A tryptophan is the only aromatic residue at the helical site considered here, on the flagellar protein FliT from Aeromonadaceae. The rest of the site mixes small and aliphatic side chains with polar and charged ones. The binder is a 125-residue nanobody.

Target sequence, possibly one domain of the protein: MTPLDELSELDTRLLAALQQPDSLEPGWLDQQLARRAALLARVIEQAQVSAEQASELVARSRRVKEAAEQTRQWFADRLARMQKGRRSVKAYQNIKRNQE

Starting nanobody: QVQLQESGGGLVQAGGSLRLSCAASGHTYSIFNMGWFRQAPGKEREFVGAINLGPGSTSYADSVKDRFTISRDNAKNTVYLEMNNLKPEDTAVYYCAASKLLYAALSAPEDYDYWGQGTQVTVSS

Predicted complex (target, then binder):
């Protein structure tokens, strides 16, 4: 399996898991992003990516970045609820959407 | 930034089937959920069902559960609504919607950022 194939499989699993945040530990996300960075470095080192593959990879990387940002905000909001008050996942999502 | 185009609407006899399509274009990397809504004359826009674009989990309004199925084709950025055993009460304009929100089970219109123009479905008796 090529590094590009491994990266695509990792991104598929990562994006699916991020849509179910209740089952995730905060350290898990950082671990997956570190693994992703290592795979991406191998892909770049091989320099055997077509223009179409590069375009798809750029688009998928933006998607991963956006999902990770929303997930980190979800964890931050959950921590704040536990310490100082309550906010629902829906309220957090609405705040994030309105800021864009 | 994201455009949605519904297709596949039309006239169908009661008991029949129809498949709607919704093609997404533009900044599709920014949407994580898509849904279907419908609006009959004189009524409020009603949730039909939704799919999250990661795991593919689906949810449906009780009135269409077991008759309607949502699926996707990620290669084409297209989501489908397969409607079976149609009833005259299903007559409505059907709208596709997309959300920047990551999390599933978005049944309120306010959770959706982008909307299509709608496609008419008419179910005759």
């Amino acid at each position: 399996m090529t590094p590009l194939d491994e990266l695509s499989e990792l991104d598929t699993r990562l994006l699916a898991a991020l849509q179910q945040p209740d089952s995730l530990e905060p350290g898990w996300l950082d671990q997956q992003l570190a693994r992703r960075a290592a795979l991406l470095a191998r892909v770049i080192e091989q320099a055997q990516v077509s223009a179409e593959q590069a375009s798809e990879l750029v688009a998928r990387s933006r998607r991963v970045k956006e999902a990770a940002e929303q997930t980190r905000q979800w964890f931050a909001d959950r921590l704040a609820r536990m310490q100082k008050g309550r906010r629902s996942v829906k309220a957090y999502q609405n705040i994030k959407r309105n800021q864009e | 930034q994201v455009q949605l185009q519904e297709s596949g609407g039309g006239l169908v006899q009661a008991g029949g089937s129809l498949r709607l399509s919704c093609a997404a274009s533009g900044h599709t990397y920014s949407i994580f959920n898509m849904g279907w809504f419908r609006q009959a004359p004189g009524k409020e826009r009603e949730f039909v069902g939704a799919i999250n674009l990661g795991p593919g989990s689906t949810s449906y309004a009780d009135s269409v559960k077991d008759r309607f199925t949502i699926s996707r084709d990620n290669a084409k950025n297209t989501v489908y609504l397969e409607m079976n055993n149609l009833k005259p009460e299903d007559t409505a304009v059907y709208y596709c919607a997309a959300s920047k929100l990551l999390y599933a089970a978005l049944s309120a219109p306010e959770d959706y950022d982008y909307w299509g123009q709608g496609t008419q479905v008419t179910v005759s008796s």

Residues are numbered sequentially along each chain, without an antibody numbering scheme. All structures and outcomes are computed, and none has been confirmed by experiment.

In the starting model, the binder's CDR1 loop lies against target Arg62, Arg63, Glu66 and Ala67, and CDR2 meets Ala16 and Gln19. CDR3 runs from target Leu18 and Gln19 past Gln70 and Trp74 to Lys90 and Arg97. Each variant carries one binder substitution and is compared with the template, the best design up to that point.

With leucine in place of Ile31, the variant's predicted grip on the target is far looser than before. In the template, this CDR1 residue hydrogen-bonds to target Arg63 through its backbone, whereas the variant cannot be placed on the target with confidence. Leucine has the same backbone, so the contact does not explain the loss. Isoleucine's branching close to the main chain may help shape the loop.

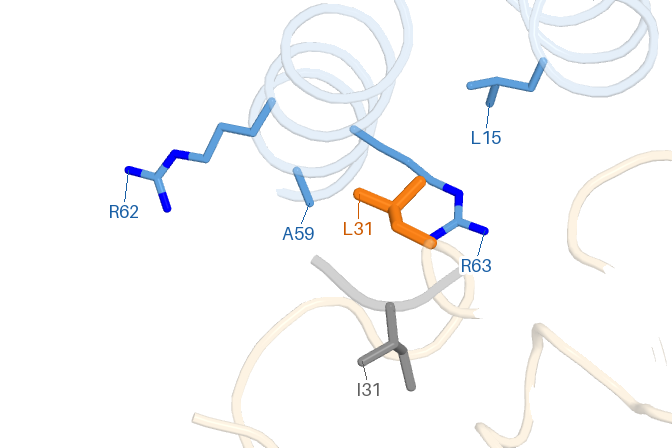
Leucine in place of Ile31, overlaid on the template's pose near target Leu15, Ala59, Arg62 and Arg63, with the old side chain gray, the new one orange and target residues blue. These views use one predicted model apiece and draw its polar contacts as dashes; the discussion ignores those that don't recur across predictions.

Glycine in place of Asp111 leaves the binder's modelled hold on the target tighter. The CDR3 aspartate forms a salt bridge with target Lys90 and a backbone hydrogen bond to Arg97, while glycine makes no lasting contact. Elsewhere, binder Leu102 comes away from Leu18 and Gln19, but Tyr103 gains packing against Thr71 and hydrogen bonds to Thr71 and the Leu18 backbone. A more flexible loop may let the tyrosine settle, which seems to outweigh the salt bridge. This variant becomes the template.

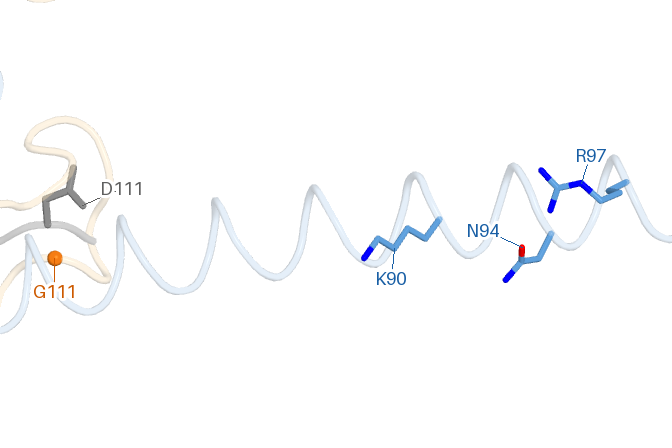
Glycine in place of Asp111, with target Lys90, Asn94 and Arg97.

Under leucine in place of Tyr103, binding is predicted to be much worse. The CDR3 tyrosine rests against target Leu18, Pro21, Gln70, Thr71 and Trp74, in addition to making its hydrogen bonds. The variant has no reliable binding pose, probably because leucine offers neither a broad ring for this surface nor a hydroxyl for its polar groups.

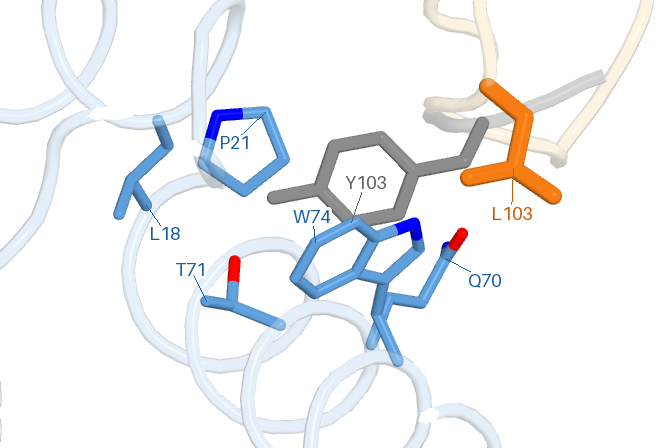
Leucine in place of Tyr103, overlaid on the template's pose among target Leu18, Pro21, Gln70, Thr71 and Trp74.

With proline in place of Tyr29, the computed grip is looser than the template's. This CDR1 position keeps its backbone hydrogen bond to target Arg63 but no longer packs against Arg62. An aromatic ring can lie along an arginine's long side chain and flat, charged tip, and proline is likely too compact to do the same.

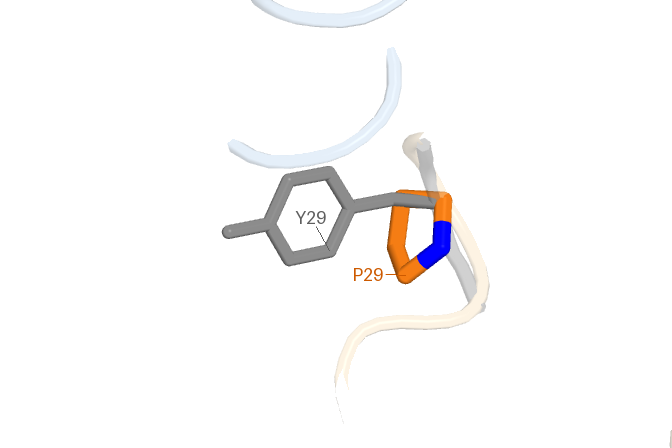
Proline in place of Tyr29, with the old binder overlaid on the new pose and no target residue near enough to draw.

Isoleucine in place of Thr28 weakens the binder's predicted hold. Both side chains sit at the edge of the interface in CDR1 and only graze target Arg63, so the contacts leave the result unexplained.

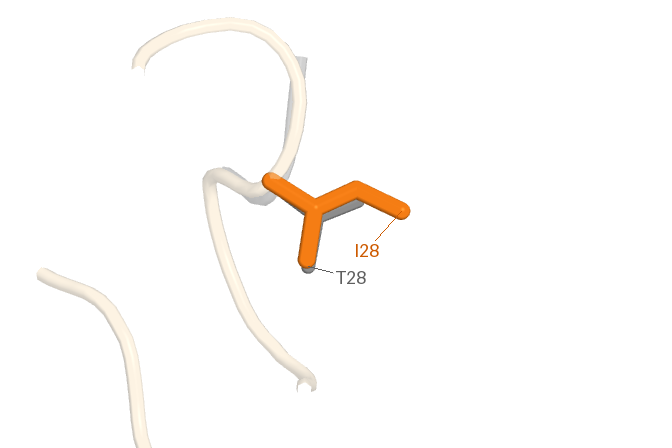
Isoleucine in place of Thr28, with no target residue near enough to draw.

Under arginine in place of Lys100, modelled binding is essentially unaffected. Either residue at this CDR3 position hydrogen-bonds to target Gln70 through its backbone. A main-chain contact and a conserved positive charge are consistent with so little change, and the template keeps its lysine.

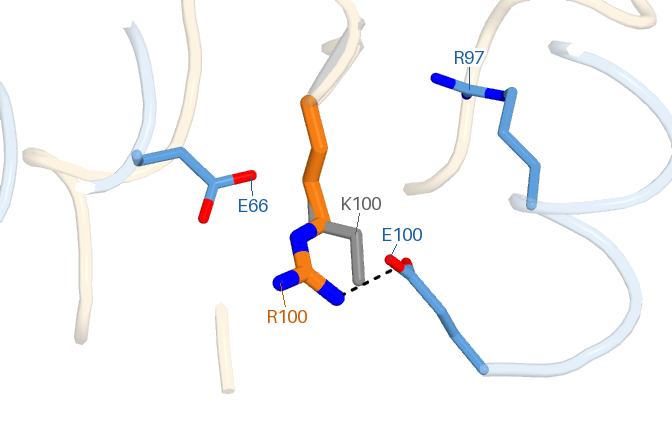
Arginine in place of binder Lys100, with the old binder overlaid on the new pose near target Glu66, Arg97 and Glu100.

With isoleucine in place of Gly54, the variant's grip is predicted to be tighter than before. The CDR2 glycine only brushes target Arg63, whereas isoleucine packs against Leu15 and Ala16 and makes a backbone hydrogen bond to Gln19. Binder Tyr29 gains contact with Ala59, and Pro55 with Ala16, although hydrogen bonds from Tyr29 to Arg63 and from Asn52 to Gln19 are lost. The benefit plausibly comes from covering a nonpolar patch that glycine leaves open. Ile54 joins Gly111 in the template.

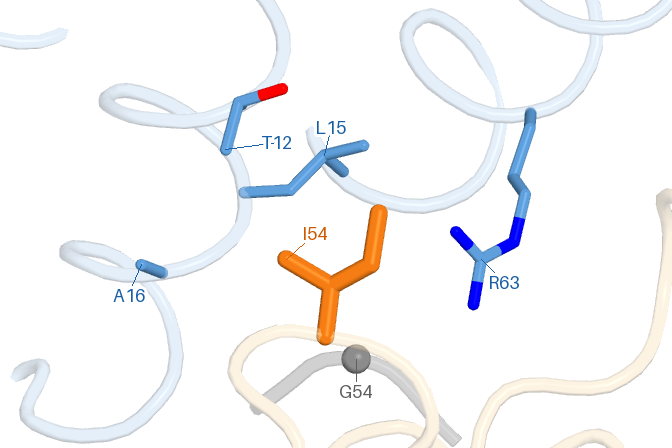
Isoleucine in place of Gly54, with target Thr12, Leu15, Ala16 and Arg63.

Aspartate in place of Asn52 leaves the computed hold far looser. The CDR2 asparagine lies against target Gln19, and no dependable pose emerges for the variant. The two side chains are almost identical in shape, which suggests that a negative charge, or the loss of the amide's hydrogen-bond donor, is poorly tolerated here.

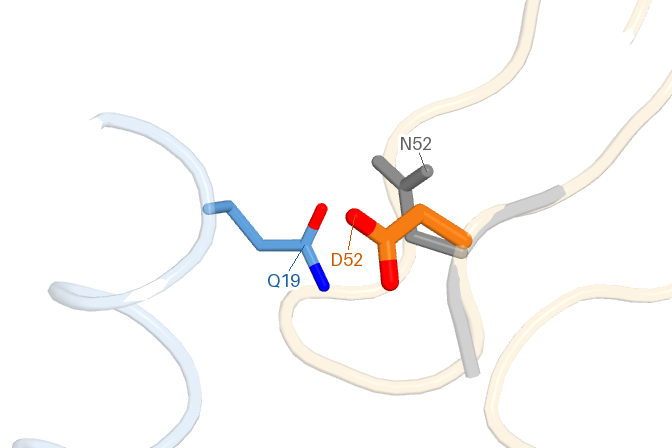
Aspartate in place of Asn52, overlaid on the template's pose beside target Gln19.

Under leucine in place of Tyr29, predicted binding is much worse. The tyrosine now packs against target Ala59 as well as Arg62, while the variant's placement is uncertain. As with proline, an aliphatic side chain appears to be a poor substitute for the flat ring, though the contacts do not show why leucine costs so much.

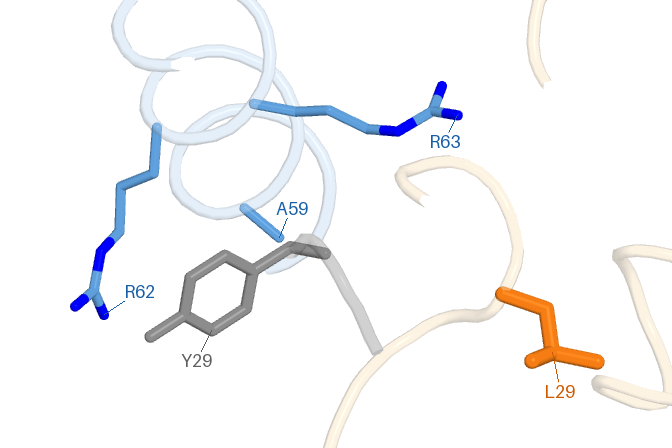
Leucine in place of Tyr29, overlaid on the template's pose near target Ala59, Arg62 and Arg63.

With leucine in place of Tyr103, this time on the template containing Ile54, the modelled grip is again far looser. The tyrosine packs against target Leu18, Pro21, Thr71 and Trp74 and retains its hydrogen bonds, and without it the model again settles on no credible pose. The added CDR2 packing apparently cannot compensate.

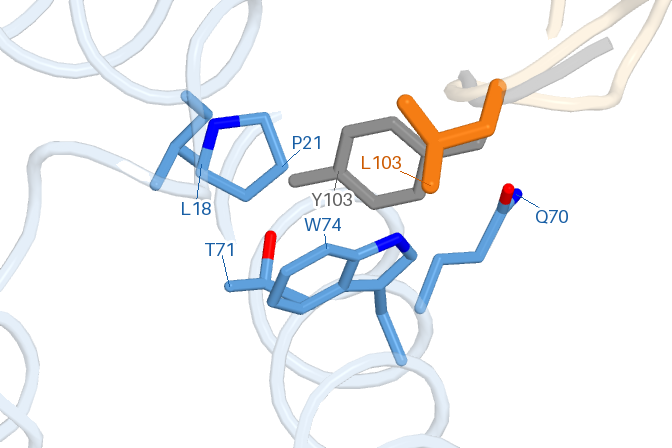
Leucine in place of Tyr103, overlaid on the Ile54 template's pose among target Leu18, Pro21, Gln70, Thr71 and Trp74.

Tryptophan in place of Tyr29 leaves the predicted hold about as it was. The larger ring covers the same target residues, Ala59 and Arg62, while binder Leu102 loses its packing against Gln70. Set beside the proline and leucine results, this suggests that the position needs an aromatic face and gains nothing from extra size. Tyr29 stays in the template.

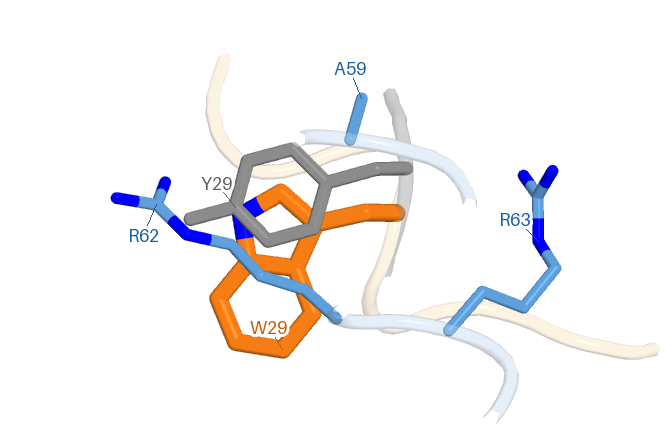
Tryptophan in place of Tyr29, with target Ala59, Arg62 and Arg63.

Under arginine in place of Tyr103, binding is expected to be much worse. The tyrosine's contacts around target Pro21, Thr71 and Trp74 give way to a complex that cannot be modelled confidently. Arginine is long and can donate hydrogen bonds, but a flexible, charged side chain probably suits this largely nonpolar pocket poorly.

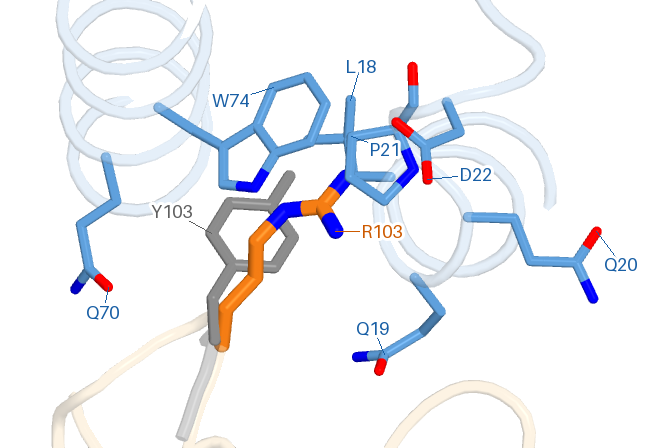
Arginine in place of Tyr103, overlaid on the template's pose near target Leu18, Gln19, Pro21, Gln70 and Trp74.

With leucine in place of Asn52, the variant's computed grip is looser than before. Leucine still packs against target Gln19, but the binder shifts on the target. Since leucine keeps roughly the size and aspartate the shape, and both fare worse, the neutral polar amide seems to be what suits this position.

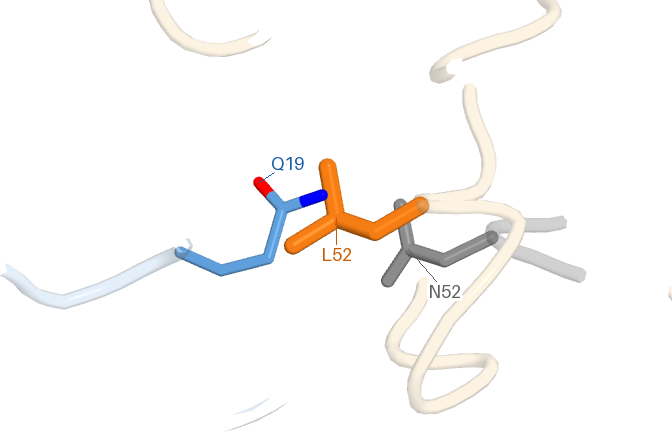
Leucine in place of Asn52, beside target Gln19.

Methionine in place of Ile31 leaves the modelled hold far looser. The backbone hydrogen bond to target Arg63 fades to a glancing contact, and the pose moves. Packing is lost in every CDR: binder Tyr29 leaves Ala59, Ile54 leaves Ala16 and Leu102 leaves Gln70. Like leucine, methionine lacks a branch next to the backbone, which supports the inference that Ile31 helps position CDR1.

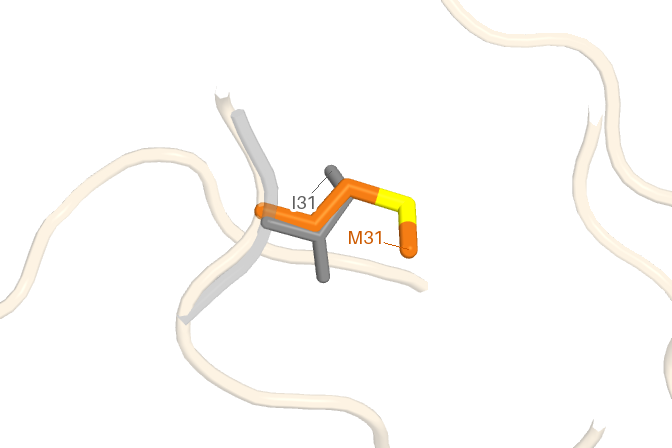
Methionine in place of Ile31, with no target residue near enough to draw.

Under tryptophan in place of Tyr103, predicted binding is much worse. The new ring packs against target Pro21, Gln70, Thr71 and Trp74, but it loses contact with Leu18 and the hydrogen bond to Thr71. Binder Thr28 gains a backbone hydrogen bond to Arg63, and Tyr29 comes off Ala59. An aromatic ring alone appears insufficient, and the pocket probably requires tyrosine's size together with its hydroxyl.

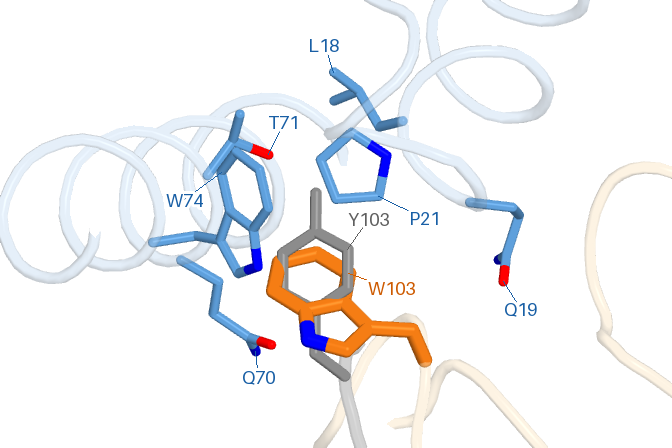
Tryptophan in place of Tyr103, with target Leu18, Gln19, Pro21, Gln70, Thr71 and Trp74.

With isoleucine in place of Pro55, the predicted grip is tighter than the template's. Both residues pack against target Ala16 and Gln19, so the visible changes lie elsewhere. Binder Tyr29 recovers its backbone hydrogen bond to Arg63, and Asn52 trades packing against Gln19 for a hydrogen bond. Ile54 now packs against Gln19, giving up its hydrogen bond to that residue and its contact with Ala16. Removing proline's constraint may let CDR2 fit more closely around Gln19. The substitution is kept.

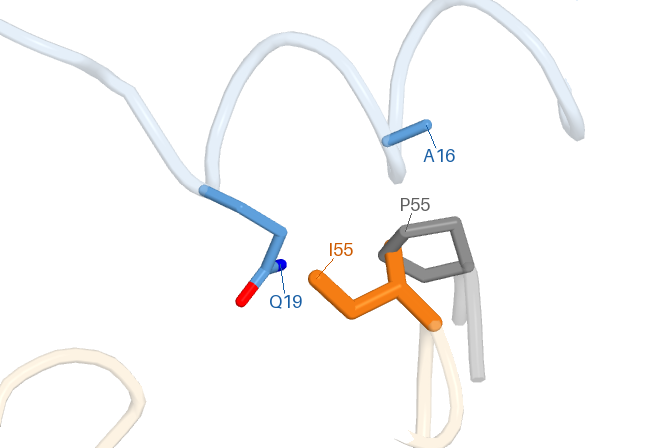
Isoleucine in place of Pro55, with target Ala16 and Gln19.

This variant, carrying Ile54, Ile55 and Gly111, is the best design overall. It is predicted to bind far better than the starting nanobody, although confidence in its modelled interface is only moderate.

Final sequence: QVQLQESGGGLVQAGGSLRLSCAASGHTYSIFNMGWFRQAPGKEREFVGAINLIIGSTSYADSVKDRFTISRDNAKNTVYLEMNNLKPEDTAVYYCAASKLLYAALSAPEGYDYWGQGTQVTVSS

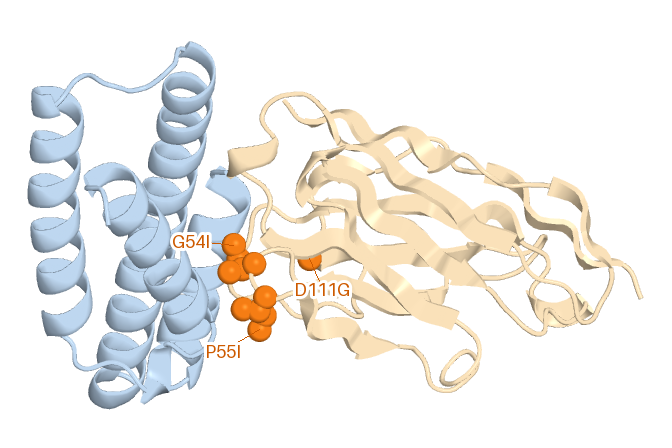
The whole final complex, with the target pale blue, the binder pale orange and the side chains that differ from the start as orange spheres.

For this target, the predictions favor a tyrosine at binder position 103, packed against target Pro21, Thr71 and Trp74 and hydrogen-bonded to Thr71 and the Leu18 backbone. In CDR1 they favor an aromatic ring at position 29 against Arg62, either tyrosine or tryptophan, and isoleucine at 31, where the backbone meets Arg63. In CDR2 they favor asparagine at 52 beside Gln19, with isoleucines at 54 and 55 covering Leu15, Ala16 and Gln19. Position 100 accepts lysine or arginine, and glycine at 111 is preferred to aspartate despite the lost salt bridge. Binder Phe32 and Leu102 also line the interface, around target Ala67, but remain untested.

The predictions argue against leucine, arginine or tryptophan at 103, proline or leucine at 29, leucine or methionine at 31, aspartate or leucine at 52, and isoleucine at 28. Added hydrophobic bulk is favored beside target Leu15 and Ala16, but not where it replaces the binder's polar groups next to Gln19 and Thr71.